Q: What are the two sequences?

A: The target is a ParE-like toxin domain protein of a type II toxin-antitoxin system, from an unclassified Candidatus Riflebacteria bacterium: MNSEVVVELTKLAERDLKALWKISSEVIEHLKILRNNPEKGHPLSGSLQGARSLEFSLKGSGQYRAVYVYIIKDSNVTVFMVGPHENFYKQAQKRAGLVKDLITQAREEQAKKPQKKKRQ

The starting design is a 69-residue minibinder: SEEEILREVMRAHEEYKRRRRAARRRGEADRVRLPLASDNPKALALLVMLAVPASEEDEERERERERER

Predicted structure:
């Protein structure tokens, strides 16, 4: 059996989920998808290049996104932000500094893969 | 079952607290991450609610007093 990807939360992502306590179980179900499909989120660009955004809808609560970094070498997904769709990238950019090492590593891993360029 | 959920949560919570205490001694507590290691979303949701207790700083201060040099 192939090794499973570990999904982890940063402290700020924990705070995000605590603020969303009424729906946190449903959010976590979506995050667990990343264990088996860590590339499901779409790649981000610009200062967030190297991170991915997992987009999902929660019944009765609207649309949400989880921003994460997937490191293939470590079989690790680190979620550093969860929140509603509004102003998402501005807030994610503010947090990106806290995971800059991971974003840089993910960017380097993506650059080693020979593949066609894709637009965001 | 609720007993299995609670047992998973308490084990994971204690491990997370231990890792944070060790990292805090090195000034690195904000680098410790919480793994979503359970298959049960309710267990993980409860773990998230417990992972950063309101008295975390007070808890560390009490441990410092107990270890007084």
């Amino acid at each position: 059996m192939n090794s499973e990807v570990v999904v982890e939360l940063t402290k700020l992502a924990e705070r995000d989920l605590k603020a969303l306590w009424k729906i946190s179980s449903e959010v976590i179900e979506h995050l667990k998808i990343l264990r088996n499909n860590p590339e499901k989120g779409h790649p981000l660009s610009g200062s967030l290049q190297g991170a991915r955004s997992l987009e999902f809808s929660l019944k009765g609560s609207g649309q949400y996104r989880a921003v994460y970094v997937y490191i293939i070498k470590d079989s690790n997904v680190t979620v550093f932000m969860v929140g509603p769709h509004e102003n998402f990238y501005k807030q994610a950019q503010k947090r990106a500094g806290l995971v800059k090492d991971l974003i840089t590593q993910a960017r380097e891993e993506q650059a080693k893969k020979p593949q066609k360029k894709k637009r965001q | 079952s609720e007993e299995e959920i609670l047992r998973e949560v308490m084990r994971a919570h204690e491990e997370y607290k231990r890792r944070r205490r060790a990292a805090r001694r090195r000034g690195e507590a904000d680098r410790v991450r919480l793994p979503l290691a359970s298959d049960n979303p309710k267990a993980l949701a409860l773990l998230v609610m417990l992972a950063v207790p309101a008295s975390e700083e007070d808890e560390e201060r009490e441990r410092e007093r107990e270890r007084e040099r």

All structures and changes in binding here are predictions, not measurements.

Q: Where does the binder sit?

A: Its loop residues Leu34 and Leu36 pair backbones with the target's strand at Leu9 and Val7. Its second helix lies against the target's helical residues from Glu14 to Lys32, and its first helix passes the target's Lys11 and Glu14.

Q: The first step changes the binder's loop: Pro35 to Arg and Asp39 to Glu. Pro35 grazes target Val6, Val7 and Glu8, while Asp39 bonds to target Lys32 and Arg35. Does the variant hold on as well as before?

A: Yes, about as well, by prediction. The new arginine meets target Val6 and forms a salt bridge with Glu8, and Glu39 repeats the aspartate's contacts. Neither replacement is kept.

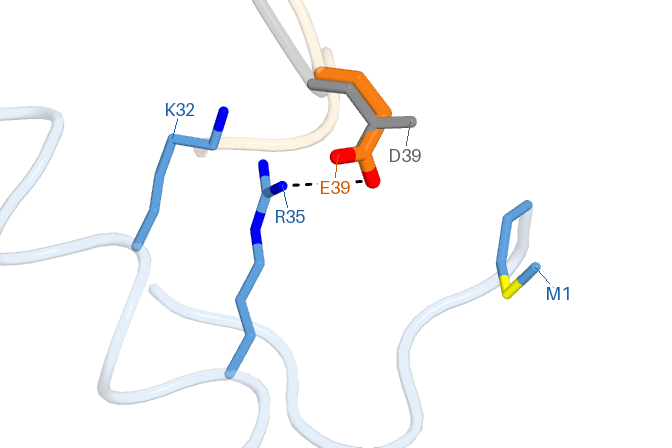
Asp39 to Glu near target Lys32 and Arg35, with the old side chain gray, the new one orange and target residues blue. These views use one predicted model apiece and draw its polar contacts as dashes; the text follows the consensus of the predictions, so the two can differ.

Q: What happens with Ser55 to Asp, in the second helix, where serine has no lasting target contact?

A: Predicted binding is roughly unchanged. Asp55 pairs with target Arg15 but also nears Glu14, so attraction and repulsion may cancel. Ser55 stays.

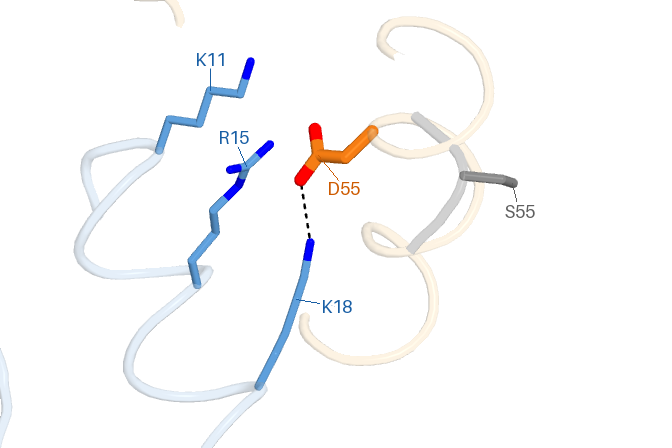
Ser55 to Asp near target Lys11, Arg15 and Lys18, with the old binder laid onto the new pose.

Q: Take Pro35 to Arg alone, beside the target's strand: tighter, looser or the same?

A: The same, as modelled. The arginine bridges to target Glu8 while binder Arg33 loses that bridge, perhaps a simple trade. It is not adopted.

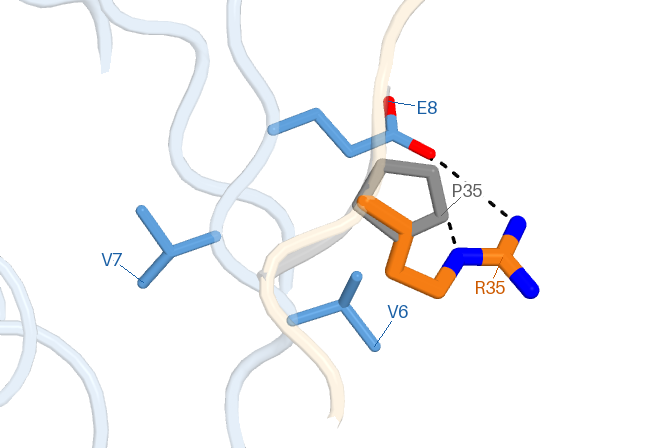
Pro35 to Arg beside target Val6, Val7 and Glu8.

Q: With Pro35 to Asn at that same light contact, does the binder hold on as well?

A: No, it is predicted to hold less well, and no reliable pose emerges. Asparagine may offer neither proline's rigidity nor arginine's reach to target Glu8. Pro35 stays.

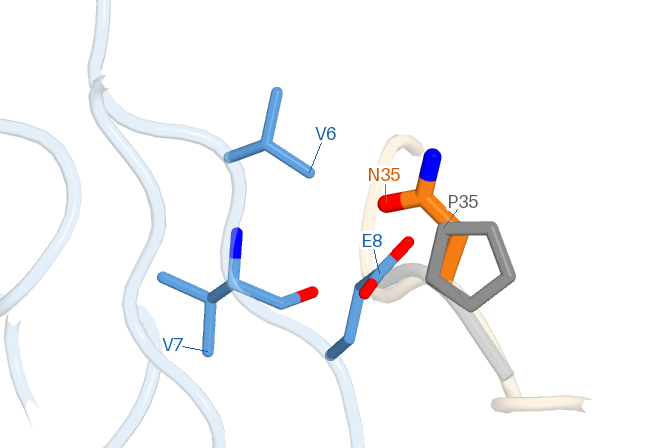
Pro35 to Asn beside target Val6, Val7 and Glu8.

Q: Arg20, in the binder's first helix, lies near target Lys11. What happens with Arg20 to Glu?

A: Predicted binding improves. Glu20 forms a salt bridge with that lysine, likely turning repulsion into attraction. This becomes the parent sequence, the basis for further replacements.

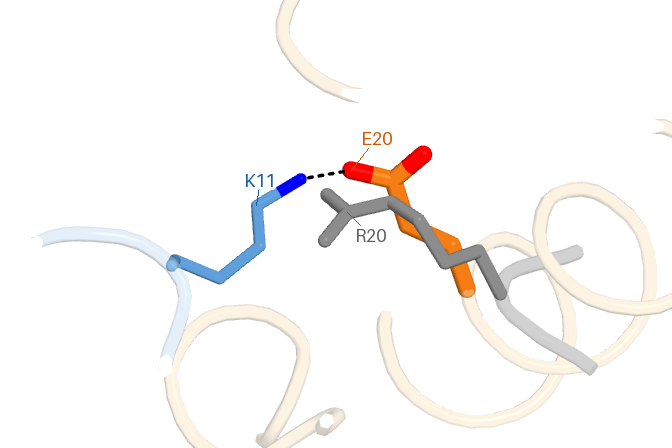
Arg20 to Glu beside target Lys11.

Q: On this parent sequence, what is the verdict on Pro35 to Arg, where proline still skims the strand?

A: Computed binding is about the same. The arginine again reaches target Val6 and Glu8, apparently to little benefit, and is left out.

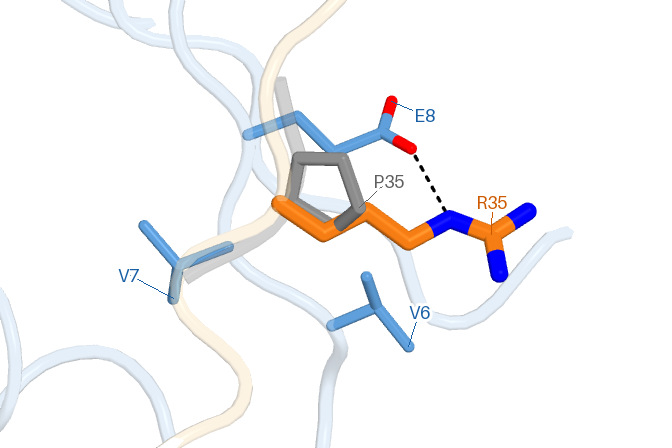
Pro35 to Arg next to target Val6, Val7 and Glu8.

Q: Next are the loop replacements Ala37 to Asn and Asp39 to Glu. Ala37 brushes target Arg35, and Asp39 bonds to that residue and Lys32. Does the hold last?

A: Yes, and it is predicted to strengthen. Asn37 has no steady partner and Glu39 keeps the old contacts, but binder Ser38 gains a backbone hydrogen bond to target Lys32. The loop may settle better, though neither replacement can be credited alone. Both enter the parent sequence.

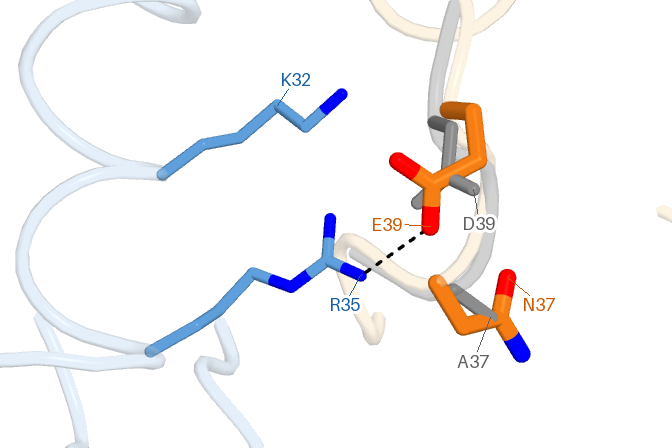
Asp39 to Glu and Ala37 to Asn near target Lys32 and Arg35.

Q: What happens with Glu20 to Arg, Arg25 to Glu and Ser55 to Asp? Only Glu20 has a regular partner, target Lys11.

A: Modelled binding gets weaker. None of the new residues makes a lasting contact, and the lost bridge to Lys11 is a plausible cause. All three are dropped.

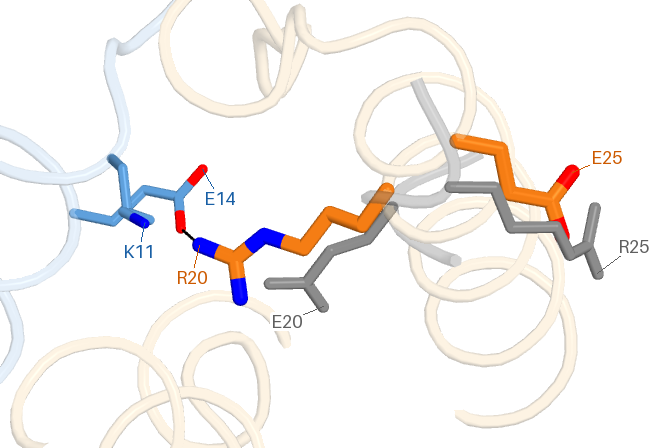
Glu20 to Arg and Arg25 to Glu, shown with target Lys11 and Glu14.

Q: Now Glu20 to Arg and Ser55 to Asp come with Glu28 to Arg, a loop residue lacking any steady target contact. Tighter, looser or the same?

A: Much looser, by prediction. Arg20 lies against target Lys11, Asp55 only grazes that lysine, and Arg28 finds no partner. Repulsion probably contributes, but the contacts don't explain the size of the drop. The parent sequence stands.

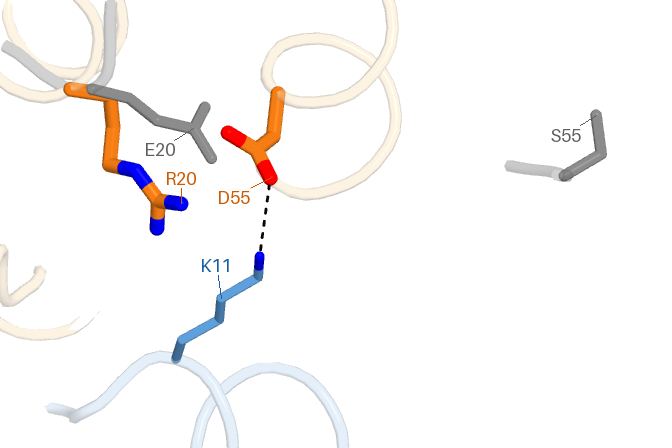
Glu20 to Arg and Ser55 to Asp near target Lys11.

Q: Leu44, in the second helix, rests on target Ile28. Does Leu44 to Asp hold on as well?

A: Yes, and even better in the model. Asp44 still touches Ile28 and adds a salt bridge to target Lys32, which likely makes an acid suit this partly hydrophobic spot. It joins the parent sequence.

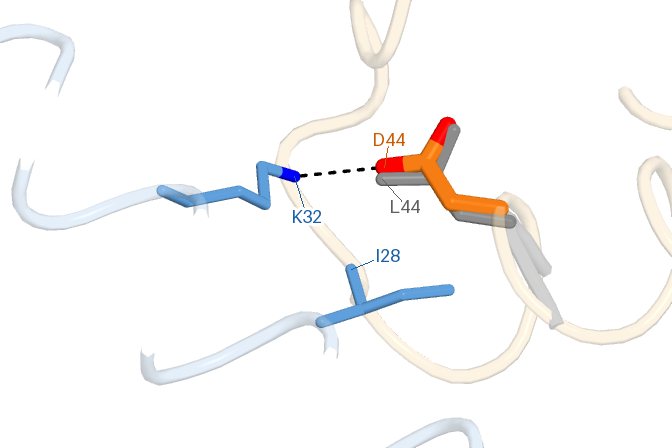
Leu44 to Asp beside target Ile28 and Lys32.

Q: What happens with Glu20 to Arg by itself, where the glutamate pairs with target Lys11?

A: Predicted binding weakens. Two positive charges face each other again, which supports the electrostatic explanation. Glu20 stays.

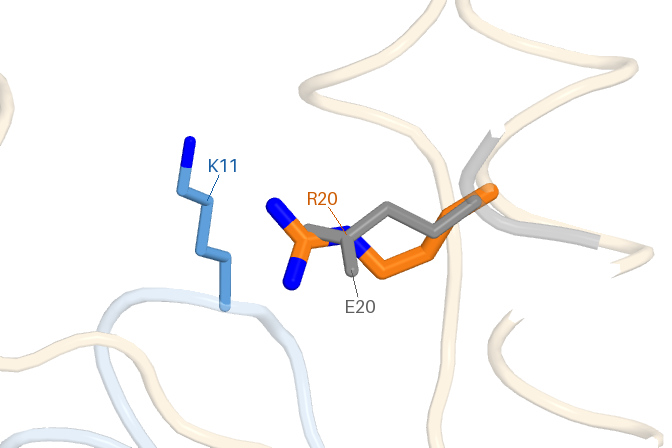
Glu20 to Arg beside target Lys11.

Q: What is the verdict on Asp30 to Glu, a loop residue at the fringe of target Lys11?

A: About the same computed binding. The longer acid also only skims the lysine, so there seems little to gain. Asp30 stays.

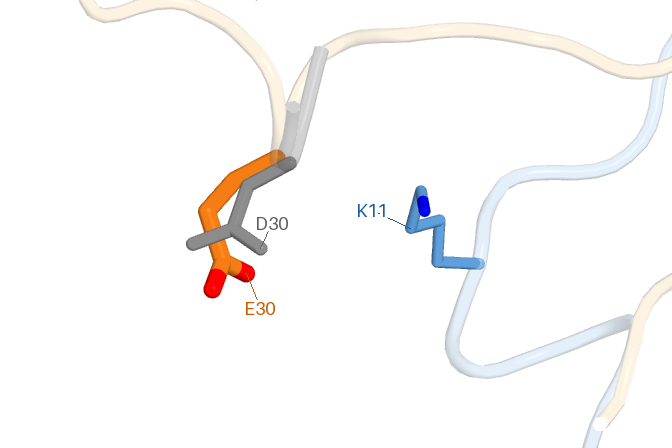
Asp30 to Glu near target Lys11.

Q: Asn37 lightly touches target Val6. Does Asn37 to His hold on as well?

A: No, the predicted hold is weaker. His37 merely brushes target Arg35. Its ring may suit the loop's shape poorly, though the contacts don't show why. Asn37 stays.

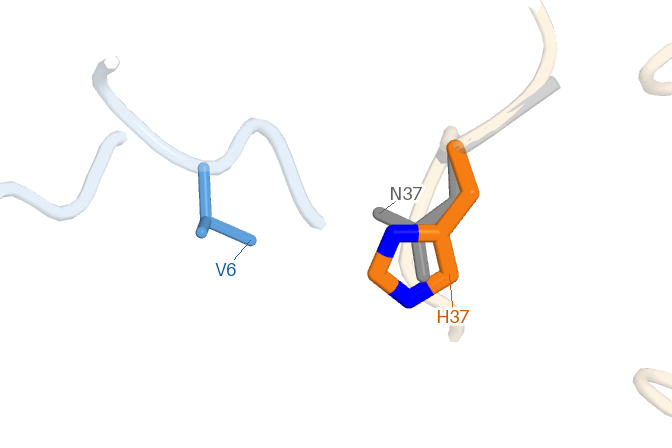
Asn37 to His near target Val6.

Q: What happens with Tyr16 to Trp, Asp44 to Ile and Ala54 to Gly? Tyr16, in the first helix, hydrogen-bonds to target Glu14, Asp44 meets Ile28 and Lys32, and Ala54 grazes Lys18.

A: Predicted binding falls sharply, with no dependable pose. The tyrosine hydroxyl and the aspartate's charge both go, and glycine can destabilize a helix. Any of these could matter, and none is carried forward.

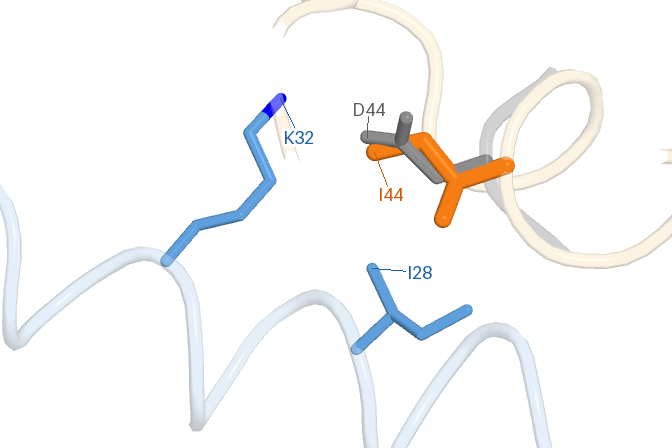
Asp44 to Ile beside target Ile28 and Lys32.

Q: Consider Arg31 to Asn, Arg33 to His and Val52 to Met. In the loop, Arg31 pairs with target Asp101 and Arg33 lies on Glu8, Thr10 and Thr78. Val52, in the second helix, contacts Glu14, Arg15 and Lys18. Tighter, looser or the same?

A: Looser, as modelled. His33 still covers the target's strand, but Asn31 loses the salt bridge, and Met52 loses both the Glu14 contact and a backbone hydrogen bond to Lys18. These losses may add up. The parent sequence stands.

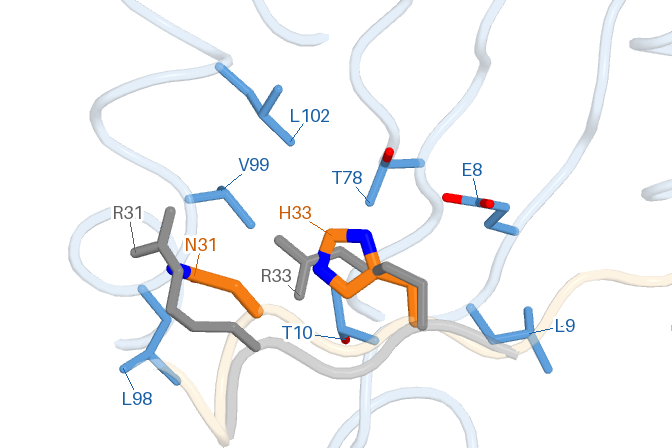
Arg33 to His and Arg31 to Asn, with target residues including Glu8, Thr10, Thr78 and Leu102.

Q: Does the binder hold on as well with Tyr16 to Val, Glu20 to Asp and Pro41 to Tyr? The old residues touch target Glu14, Lys11 and Glu29, respectively.

A: No, it is predicted to hold far less well. Asp20 keeps its salt bridge and Tyr41 lies on target Ser25 and Glu29, but Val16 loses the hydrogen bond. Both variants lacking Tyr16 fare badly, which makes its loss a suspect, though it is never replaced alone. Nothing is kept.

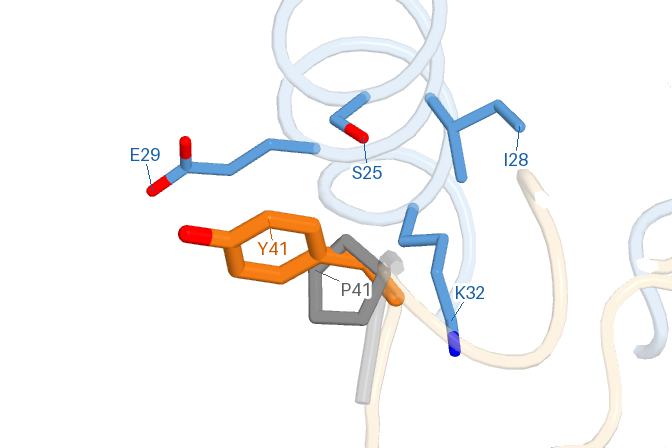
Pro41 to Tyr near target Ser25, Ile28, Glu29 and Lys32.

Q: What happens with Pro41 to Glu, Met49 to Ser and Pro53 to Val, all in the second helix? Pro41 touches target Glu29, Met49 rests on Lys18 and Trp21, and Pro53 skims Arg15 and Lys18.

A: Predicted binding improves. Glu41 spreads across target Ser25, Ile28, Glu29 and Lys32, while Ser49 and Val53 only graze Lys18. The broader contact may help, as may removing a proline from within the helix, but their shares can't be separated. All three enter the parent sequence.

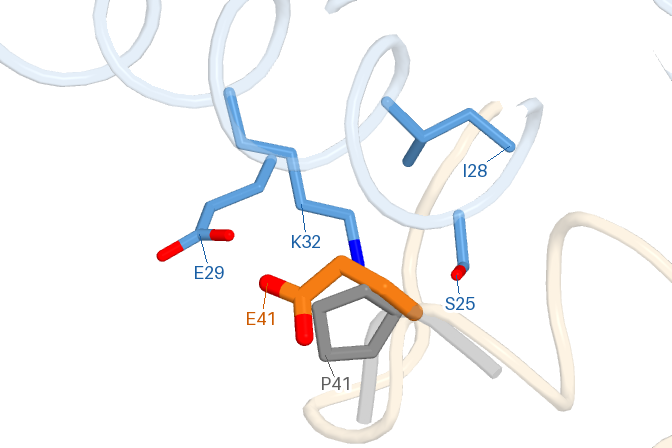
Pro41 to Glu near target Ser25, Ile28, Glu29 and Lys32.

Q: Loop residue Val32 only brushes target Leu9 and Lys11. What is the verdict on Val32 to Asp?

A: Much looser, by prediction, and without a trustworthy pose. Such light contacts don't explain it; valine may support the loop where it pairs with the target's strand. Val32 stays.

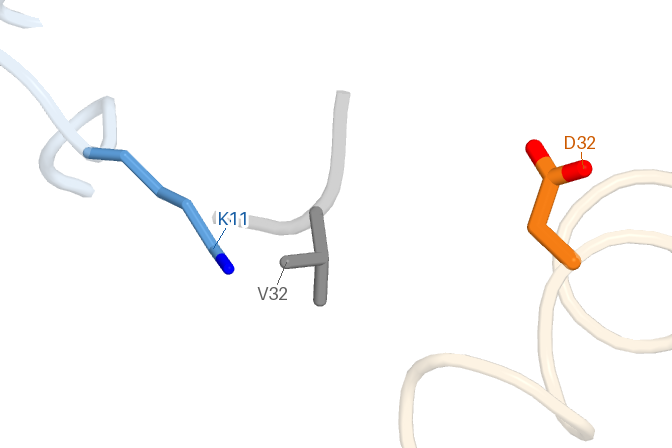
Val32 to Asp near target Lys11, with the variant laid onto the earlier design's pose.

Q: Does the hold last with His13 to Phe, Glu20 to Arg and Pro35 to Arg? His13, in the first helix, has no steady target contact, Glu20 pairs with target Lys11, and Pro35 skims the strand.

A: No, the modelled hold weakens. Phe13 and Arg20 find no partner, and the arginine at 35 bridges to target Glu8. Binder Asp30 and Glu59 now pair with Lys11, but apparently don't compensate for Glu20. These replacements are dropped.

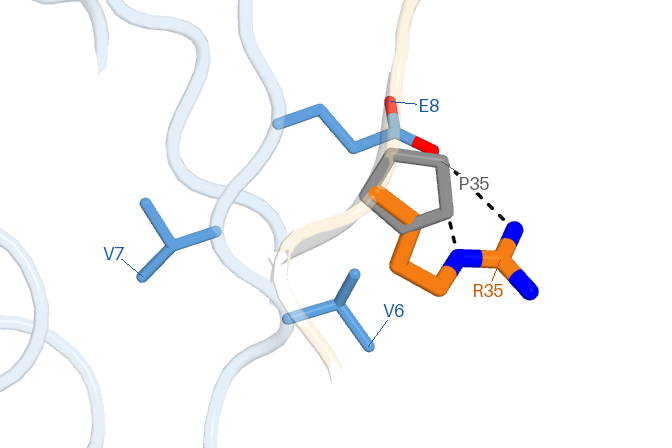
Pro35 to Arg alongside target Val6, Val7 and Glu8.

Q: Which design comes out best?

A: The parent sequence carrying Arg20 to Glu, Ala37 to Asn, Asp39 to Glu, Pro41 to Glu, Leu44 to Asp, Met49 to Ser and Pro53 to Val. It is predicted to bind far better than the start, with a confidently modelled interface: SEEEILREVMRAHEEYKRRERAARRRGEADRVRLPLNSENEKADALLVSLAVVASEEDEERERERERER

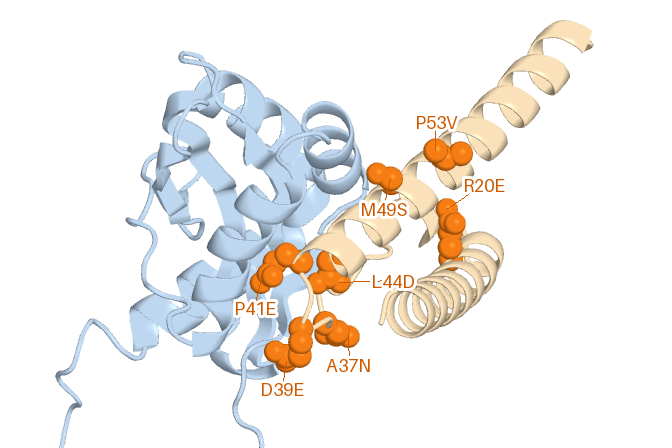
The final complex, with the target pale blue, the binder pale orange and side chains that differ from the start as orange spheres.

Q: What does this target want from a binder?

A: The predictions favor acids facing its lysines: binder Glu20 opposite Lys11 and Asp44 opposite Lys32, each supported by a single replacement. Along the target's strand, the best design pairs backbones through Leu34 and Leu36, with Arg33 reaching target Glu8. Against the target's helices, it places compact hydrophobic side chains at Ala45, Val48 and Val52, a long polar one at Glu41, and Tyr16 as a hydrogen-bond partner for target Glu14.

The predictions argue against arginine at binder position 20, aspartate at 32, asparagine at 35, histidine at 37 and, less certainly, replacing Tyr16. Extra salt bridges from positions 35 or 55 bring no clear predicted gain.